The target is an HTH marR-type domain-containing protein from Gammaproteobacteria: MSSTPMPDSISKQFGYILKRAQQSLRTKMDLALKSNDLTMPQYAVLSAVEFSPGCSNADLAKAAFVSPQTMQAIITTMEKRGLLVRSADPKHGRRLITQITDLGEKTKALADETVLKIEANMIASLSKEQVDQATQTLLTCIENLTEN

The starting design is a 75-residue minibinder: SKAVRKQFIRVFKKVLRRKGMELFSLAKVTDNQLAKIFKDAEKEAKKEGMSDEDFGKQAYTLYVAIDVLFPGRNQ

Backbone model:
Amino acid sequence: MSSTPMPDSISKQFGYILKRAQQSLRTKMDLALKSNDLTMPQYAVLSAVEFSPGCSNADLAKAAFVSPQTMQAIITTMEKRGLLVRSADPKHGRRLITQITDLGEKTKALADETVLKIEANMIASLSKEQVDQATQTLLTCIENLTEN
Amino acid sequence: SKAVRKQFIRVFKKVLRRKGMELFSLAKVTDNQLAKIFKDAEKEAKKEGMSDEDFGKQAYTLYVAIDVLFPGRNQ
């Protein structure tokens, strides 16, 4: 049941390792945010509403490439938890706007610390030199792919 | 802290407004354009006395949120 290692023909490919590292980081962030009772989409919505108080559900849905119904469900769940509050747009009485609550701000601040901790944990056993060299290697890879 | 977050948001909004943009405009920018926006925000944050550490933490968490919020952004 422990993982079967990928054959060397795959596991030694740099692109495979890049994908695994990125996936591991995202998976760990998703799991860690669950301890704050948040999904990554909810965290992102909190961030957007904190940044742009009074934004509409329609604007959020369009930017996130999701249906208005999908965004409505996310915001409704977050409002029921007291993280957000909706009201009628003073300029467009049929449009709802969204504000972050004090609890939402506190929840966002705790979630930010969770996100930062996962990033720090990913590199915790590496020296500054190792991180800098890895970063430079990846930047070179990006440049190589961009110049073609 | 709450004050650092508010300062960061104000600074970042100032930079976006100078470019005729708002947060949701970032759904359509390239990675290179996004990098320039963050660099300009870094310069503005320094002018307003924000430490490099405080800016870096706020900027990274916003970037993570942008990456999740705008999955169709050109990369």
């Amino acid at each position: 049941m422990s993982s079967t290692p990928m054959p060397d023909s795959i596991s030694k490919q740099f692109g495979y390792i890049l994908k695994r590292a990125q996936q591991s980081l995202r998976t760990k962030m998703d799991l860690a945010l669950k301890s704050n009772d948040l999904t990554m989409p909810q965290y992102a919505v909190l961030s957007a509403v904190e940044f742009s108080p009074g934004c509409s559900n329609a604007d959020l849905a369009k930017a996130a490439f999701v249906s208005p119904q999908t965004m409505q469900a996310i915001i409704t769940t977050m409002e029921k938890r007291g993280l957000l509050v909706r009201s009628a747009d003073p300029k467009h009485g049929r449009r709802l706007i969204t504000q972050i609550t004090d609890l939402g701000e506190k929840t966002k601040a705790l979630a930010d610390e969770t996100v930062l901790k996962i990033e720090a944990n990913m590199i915790a056993s590496l020296s500054k030199e190792q991180v800098d060299q890895a970063t430079q290697t990846l930047l070179t890879c990006i440049e190589n792919l961009t110049e073609n | 802290s709450k004050a650092v977050r508010k300062q960061f948001i104000r600074v970042f909004k100032k930079v976006l407004r100078r470019k005729g943009m708002e947060l949701f405009s970032l759904a359509k920018v390239t990675d290179n354009q996004l990098a320039k926006i963050f660099k300009d925000a870094e310069k503005e944050a320094k002018k307003e006395g924000m430490s490099d550490e405080d800016f870096g933490k706020q900027a990274y968490t916003l970037y993570v949120a942008i990456d999740v919020l705008f999955p169709g952004r050109n990369q």

The site is largely helical. Binder helix 1 meets the target's Glu50, Phe51 and Glu105, helix 2 reaches from Ala48 to Ala63, and helix 4 spans Met29, Met40, Ala44 and Asp112 to Glu119. All structures and shifts in binding here are computed, and none has been checked by experiment.

## Mutant 1

What do K13T/T61M/L69F do to the starting design?

Result: A much weaker binder is expected. Binder Lys13 originally hydrogen-bonds to the backbone of target Phe51, while Thr61 and Leu69 in helix 4 touch the target's Leu116 and Ala44, respectively. The mutant has no reliable modelled position, so the cause is unclear.

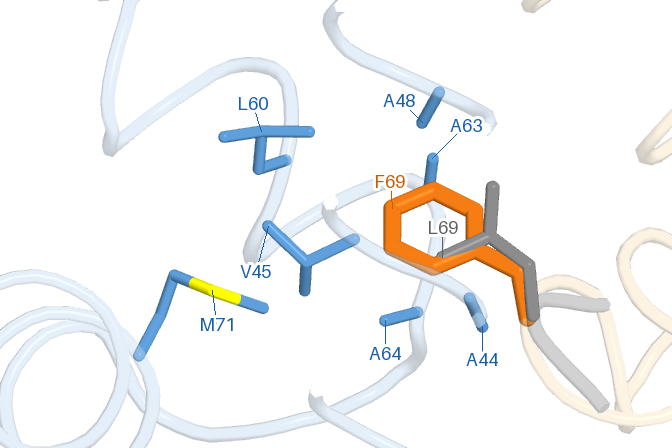
L69F near target Ala44, Ala48 and Leu60, with the old side chain gray, the new one orange and target residues blue. The close-ups each come from a single predicted structure, whose polar contacts are dashed; only those that persist from model to model count as bonds in the text.

## Mutant 2

How does R5Y/L69Q/P71I compare?

Result: It is expected to bind far more weakly. In helix 1, Tyr5 trades arginine's salt bridge with target Glu50 for a hydrogen bond and packing, probably a poor exchange beside an acid. Gln69 still meets target Ala44, but the loop's Ile71 loses proline's contact with target Ala64.

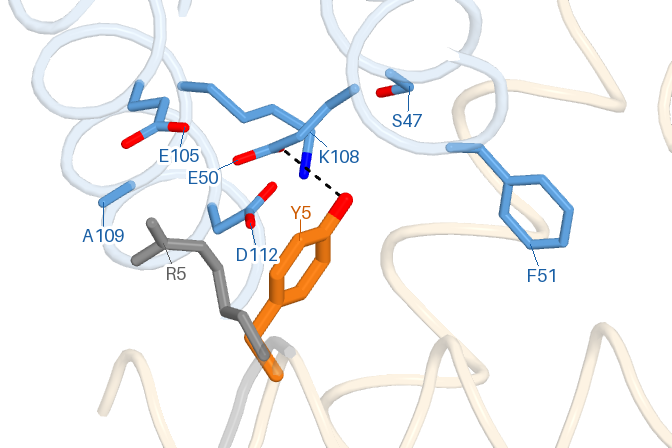
R5Y near target Glu50, Phe51 and Glu105.

## Mutant 3

What follows from R5P/I9F, both in helix 1?

Result: The prediction is a weaker binder. Phe9 keeps isoleucine's contacts with target Glu50 and Phe51, but Pro5 gives up the Glu50 salt bridge. Proline may also disturb the helix.

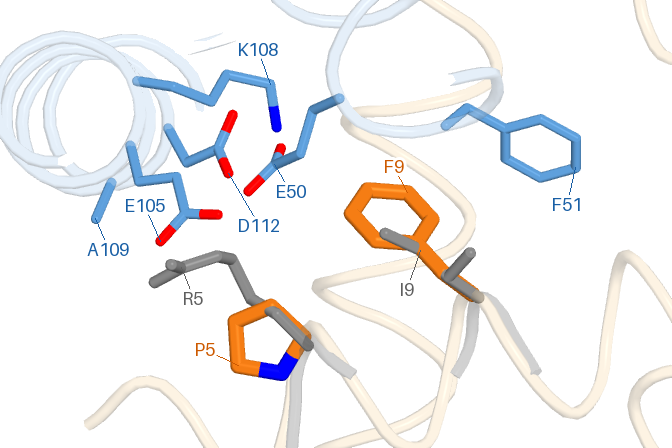
I9F and R5P near target Glu50 and Phe51.

## Mutant 4

What about L16F/V64H, in helices 1 and 4?

Result: Expect a much weaker binder. Phe16 touches target Phe51 as leucine does, while position 64 shifts from target Val115 to Met29. A polar histidine may suit these greasy neighbours poorly.

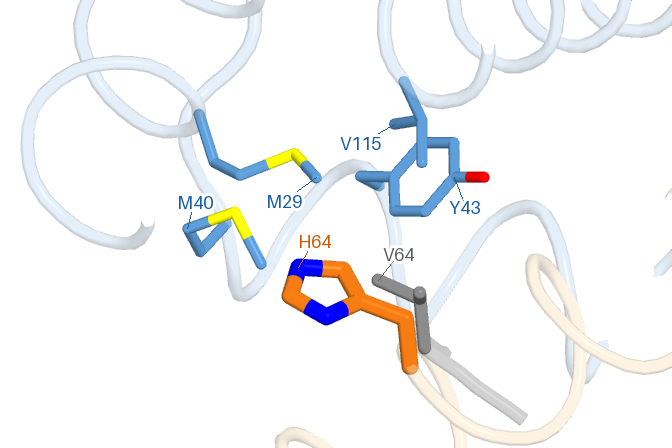
V64H near target Met29, Met40 and Val115.

## Mutant 5

How does L16F/F24A/T61F fare?

Result: This mutant is expected to be far weaker. It cannot be placed on the target with confidence. Alanine removes the helix 2 ring that lies across target Cys55, Asp59, Leu60 and Ala63, a plausible cost, though added bulk at 16 and 61 could also matter.

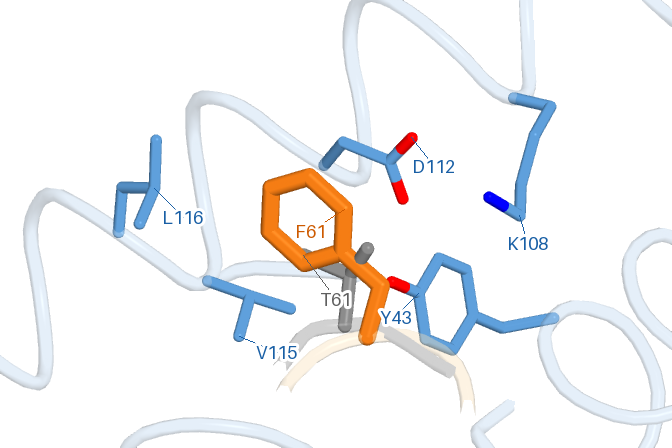
T61F near target Tyr43, Asp112 and Leu116.

## Mutant 6

What happens with F24Q/A65S/L69I?

Result: A weaker binder is expected. Gln24 only grazes the patch that phenylalanine covers, suggesting lost hydrophobic packing. In helix 4, Ser65 gains target Tyr43 and Ile69 retains Ala44. Elsewhere, binder Lys2 loses its salt bridge to target Glu105.

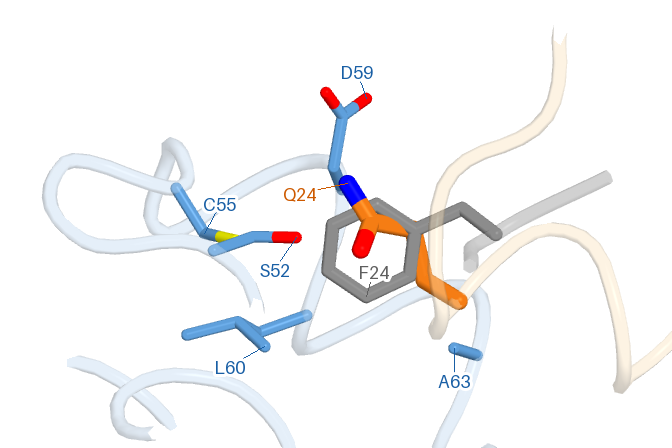
F24Q near target Cys55, Asp59, Leu60 and Ala63.

## Mutant 7

And F12Y/K13S/L23M, around target Phe51?

Result: These changes are expected to weaken binding. Tyr12 stays against Phe51, but Ser13, probably too short, loses lysine's backbone hydrogen bond. In helix 2, Met23 keeps Phe51 and lets go of target Ala48.

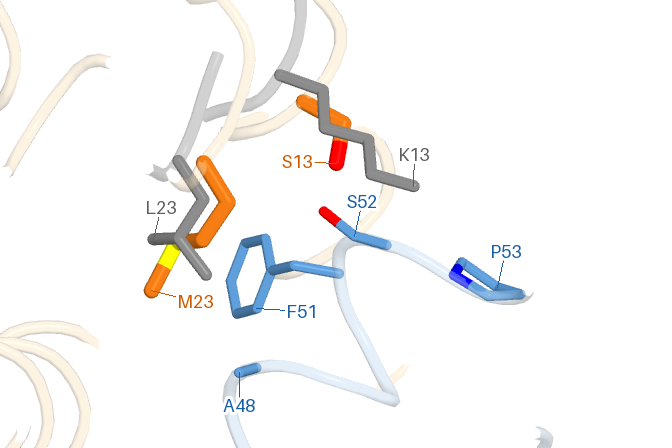
L23M and K13S near target Ala48, Phe51 and Ser52.

## Mutant 8

What does K13V/L69I do?

Result: It is expected to be a weaker binder. Val13 touches target Phe51, but its side chain cannot donate a hydrogen bond. Ile69 still meets target Ala44, and a new salt bridge from binder Lys6 to target Glu105 apparently fails to compensate.

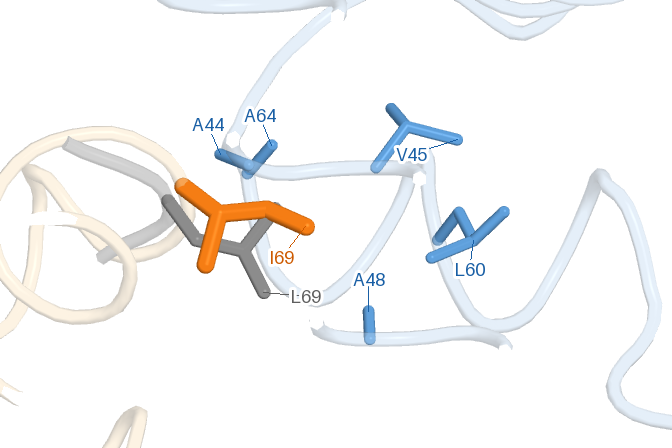
L69I near target Ala44, Val45 and Ala48.

## Mutant 9

Where does F24Q/L69K/F70W lead?

Result: To a weaker binder, by prediction. The loop's Trp70 exchanges target Ala63 for a broad patch including Pro41, Val45, Met71 and Ile74. However, Gln24 keeps only Ala63, and Lys69 leaves Ala44. Polar side chains at these nonpolar spots may outweigh the gain.

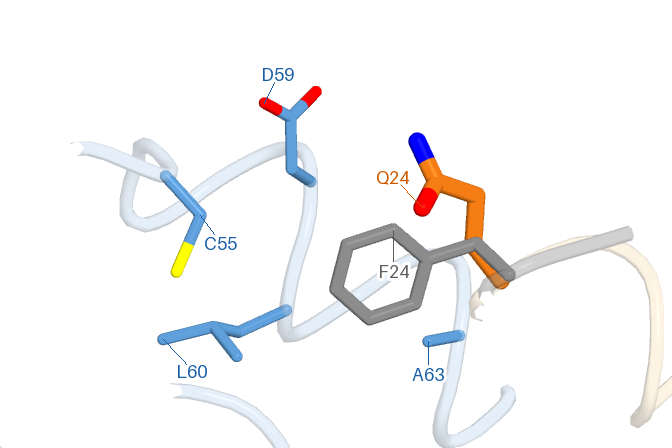
F24Q near target Cys55, Leu60 and Ala63.

## Mutant 10

What comes of R5A/T61Q/P71V?

Result: Binding is expected to weaken. Ala5 cannot pair with target Glu50, Gln61 keeps Asp112 but loses Leu116, and Val71 leaves Ala64, merely brushing target Phe65. Any of these losses could contribute.

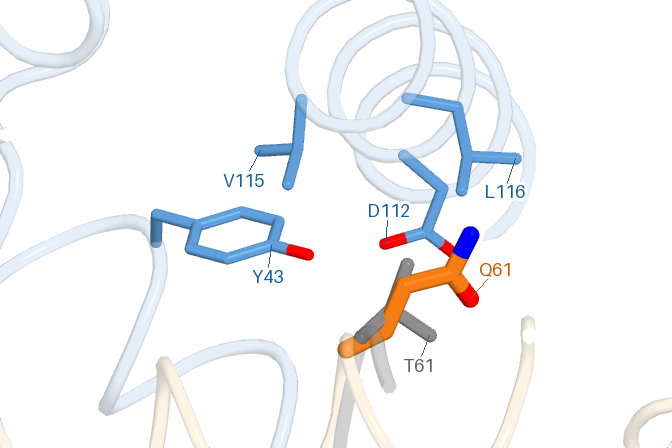
T61Q near target Asp112 and Leu116.

## Mutant 11

How about R5Q/I9V/L69N?

Result: The expectation is a much weaker binder. The changes remove the charge facing target Glu50, shorten a side chain against Phe51 and put an amide where leucine meets Ala44. No dependable binding arrangement emerges to tell their effects apart.

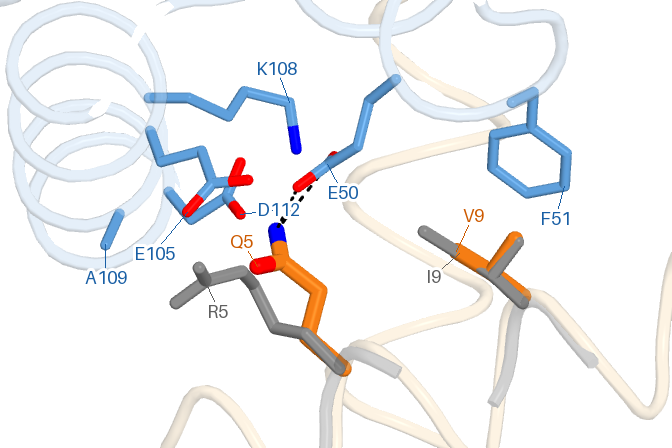
R5Q and I9V near target Glu50 and Phe51.

## Mutant 12

What is the effect of K2R/T61I/V68A?

Result: This is expected to be a stronger binder, and it replaces the starting design as the running best. Arg2 preserves the salt bridge from helix 1 to target Glu105. Ile61 keeps threonine's contacts with target Asp112 and Leu116, and may suit the leucine better, being similarly branched but nonpolar. Ala68 retains target Met40 and releases Ala44, while binder Val64 gains target Met29. No change can be credited alone.

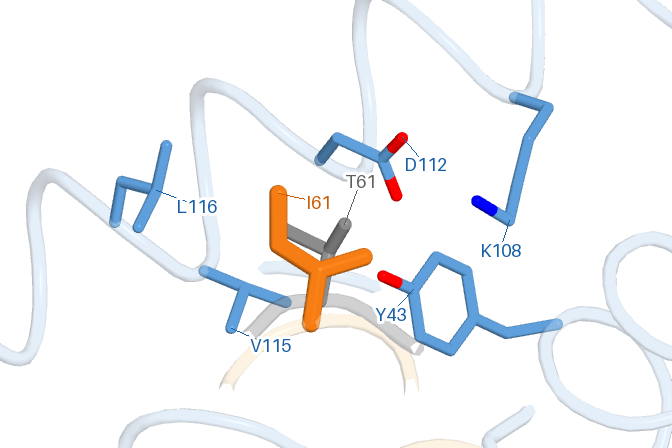
T61I near target Asp112, Val115 and Leu116.

## Mutant 13

What does R2Y/I9W/L62Y do to the running best?

Result: A weaker binder is predicted, so the changes are dropped. Trp9 and helix 4's Tyr62 keep their predecessors' contacts around target Phe51. Uncharged Tyr2 loses the salt bridge to target Glu105, the most visible cost.

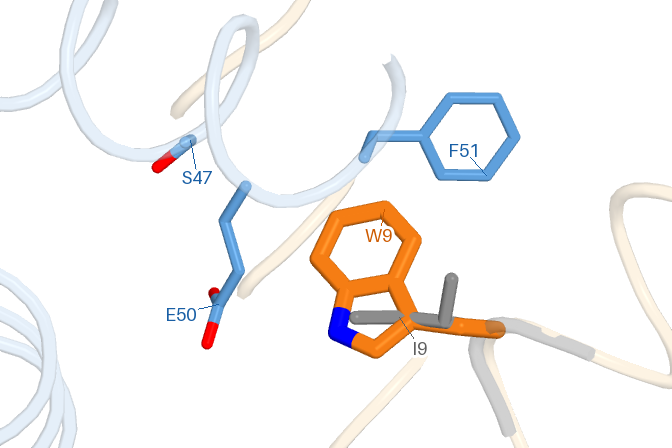
I9W near target Ser47, Glu50 and Phe51.

## Mutant 14

What about K57W/L69V, both in helix 4?

Result: The mutant is expected to be far weaker and is set aside. Lys57 normally rests against target Leu116, and Leu69 against Ala44. The new complex is too uncertain to show whether tryptophan's bulk or valine's shorter reach matters.

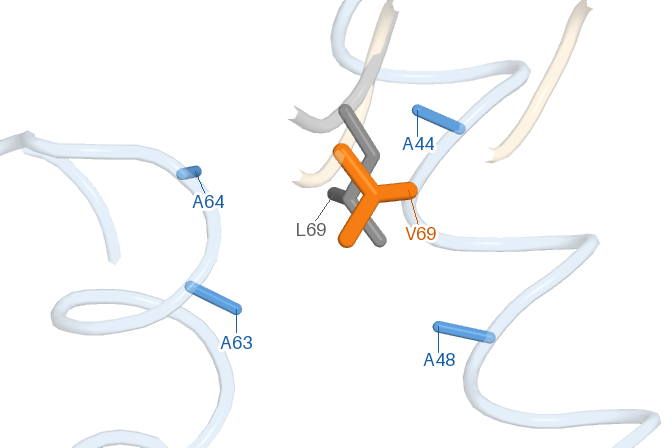
L69V near target Ala44, Ala48 and Ala63.

## Mutant 15

How does L23F/Q58R/L62F compare?

Result: A stronger binder is expected, and it becomes the running best. Phe23 keeps target Ala48 and Phe51 and adds Ser52, while Phe62 takes leucine's place against Phe51, so aromatic packing may help. In helix 4, where Gln58 has no lasting contact, Arg58 forms a salt bridge with target Asp112, despite the like charge of target Lys108 nearby.

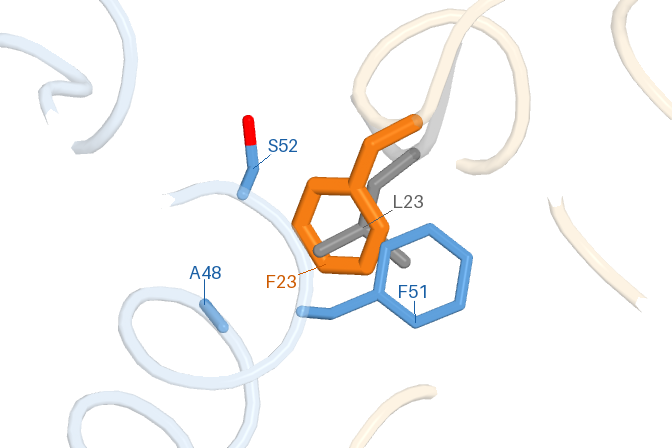
L23F near target Ala48, Phe51 and Ser52.

## Mutant 16

What do A35F/G72K do?

Result: They are expected to make a stronger binder, and both are kept. Position 35, in helix 3, has no stable target contact before or after. In the loop, Lys72 reaches target Phe65, which glycine does not, perhaps using its long carbon chain. Binder Pro71 also settles against target Ala64, though binder Asn32 loses a hydrogen bond to target Thr146.

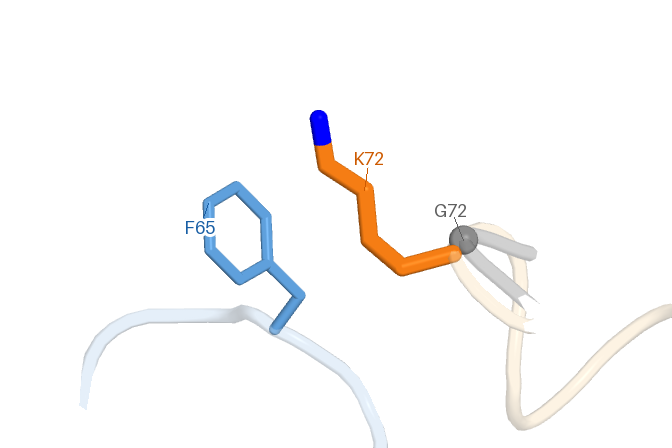
G72K beside target Phe65.

## What the target wants

The best design overall is mutant 16, carrying K2R/L23F/A35F/Q58R/T61I/L62F/V68A/G72K: SRAVRKQFIRVFKKVLRRKGMEFFSLAKVTDNQLFKIFKDAEKEAKKEGMSDEDFGKRAYIFYVAIDALFPKRNQ

It is expected to be a much stronger binder than the starting design, and its interface is modelled with confidence.

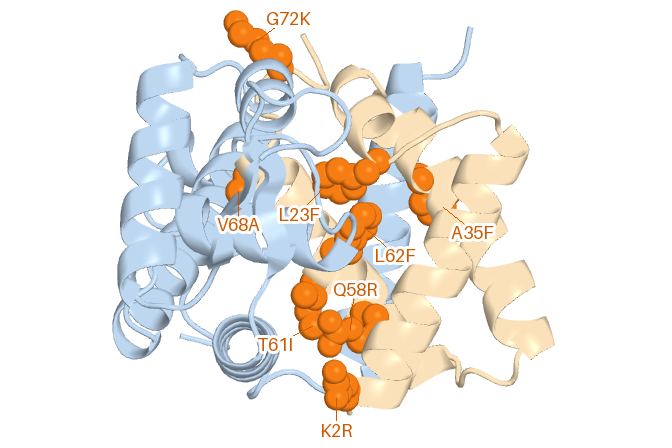
The whole final complex, with the target pale blue, the binder pale orange and side chains that differ from the start as orange spheres.

Because changes come in groups, preferences at single positions are inferences. The predictions favor a hydrophobic cluster around target Phe51, built from binder Ile9, Phe12, Leu16, Phe23 and Phe62, with Lys13 hydrogen-bonding to the target backbone. They favor positive charges at binder positions 2, 5 and 58, facing target Glu105, Glu50 and Asp112.

Binder Phe24 covers the patch around target Leu60 and Ala63. Along helix 4, the favored set is Tyr60 hydrogen-bonded to target Glu119, Ile61 against Leu116, and nonpolar Val64, Ala68 and Leu69 against the surface formed by Met29, Met40 and Ala44. In the loop, binder Pro71 and Lys72 meet target Ala64 and Phe65.

The predictions argue against removing the charge at binder position 2 or 5, shortening Lys13, or making position 24 small or polar. Replacing Leu69 also calls for caution, since every mutant that does so is expected to be a weaker binder.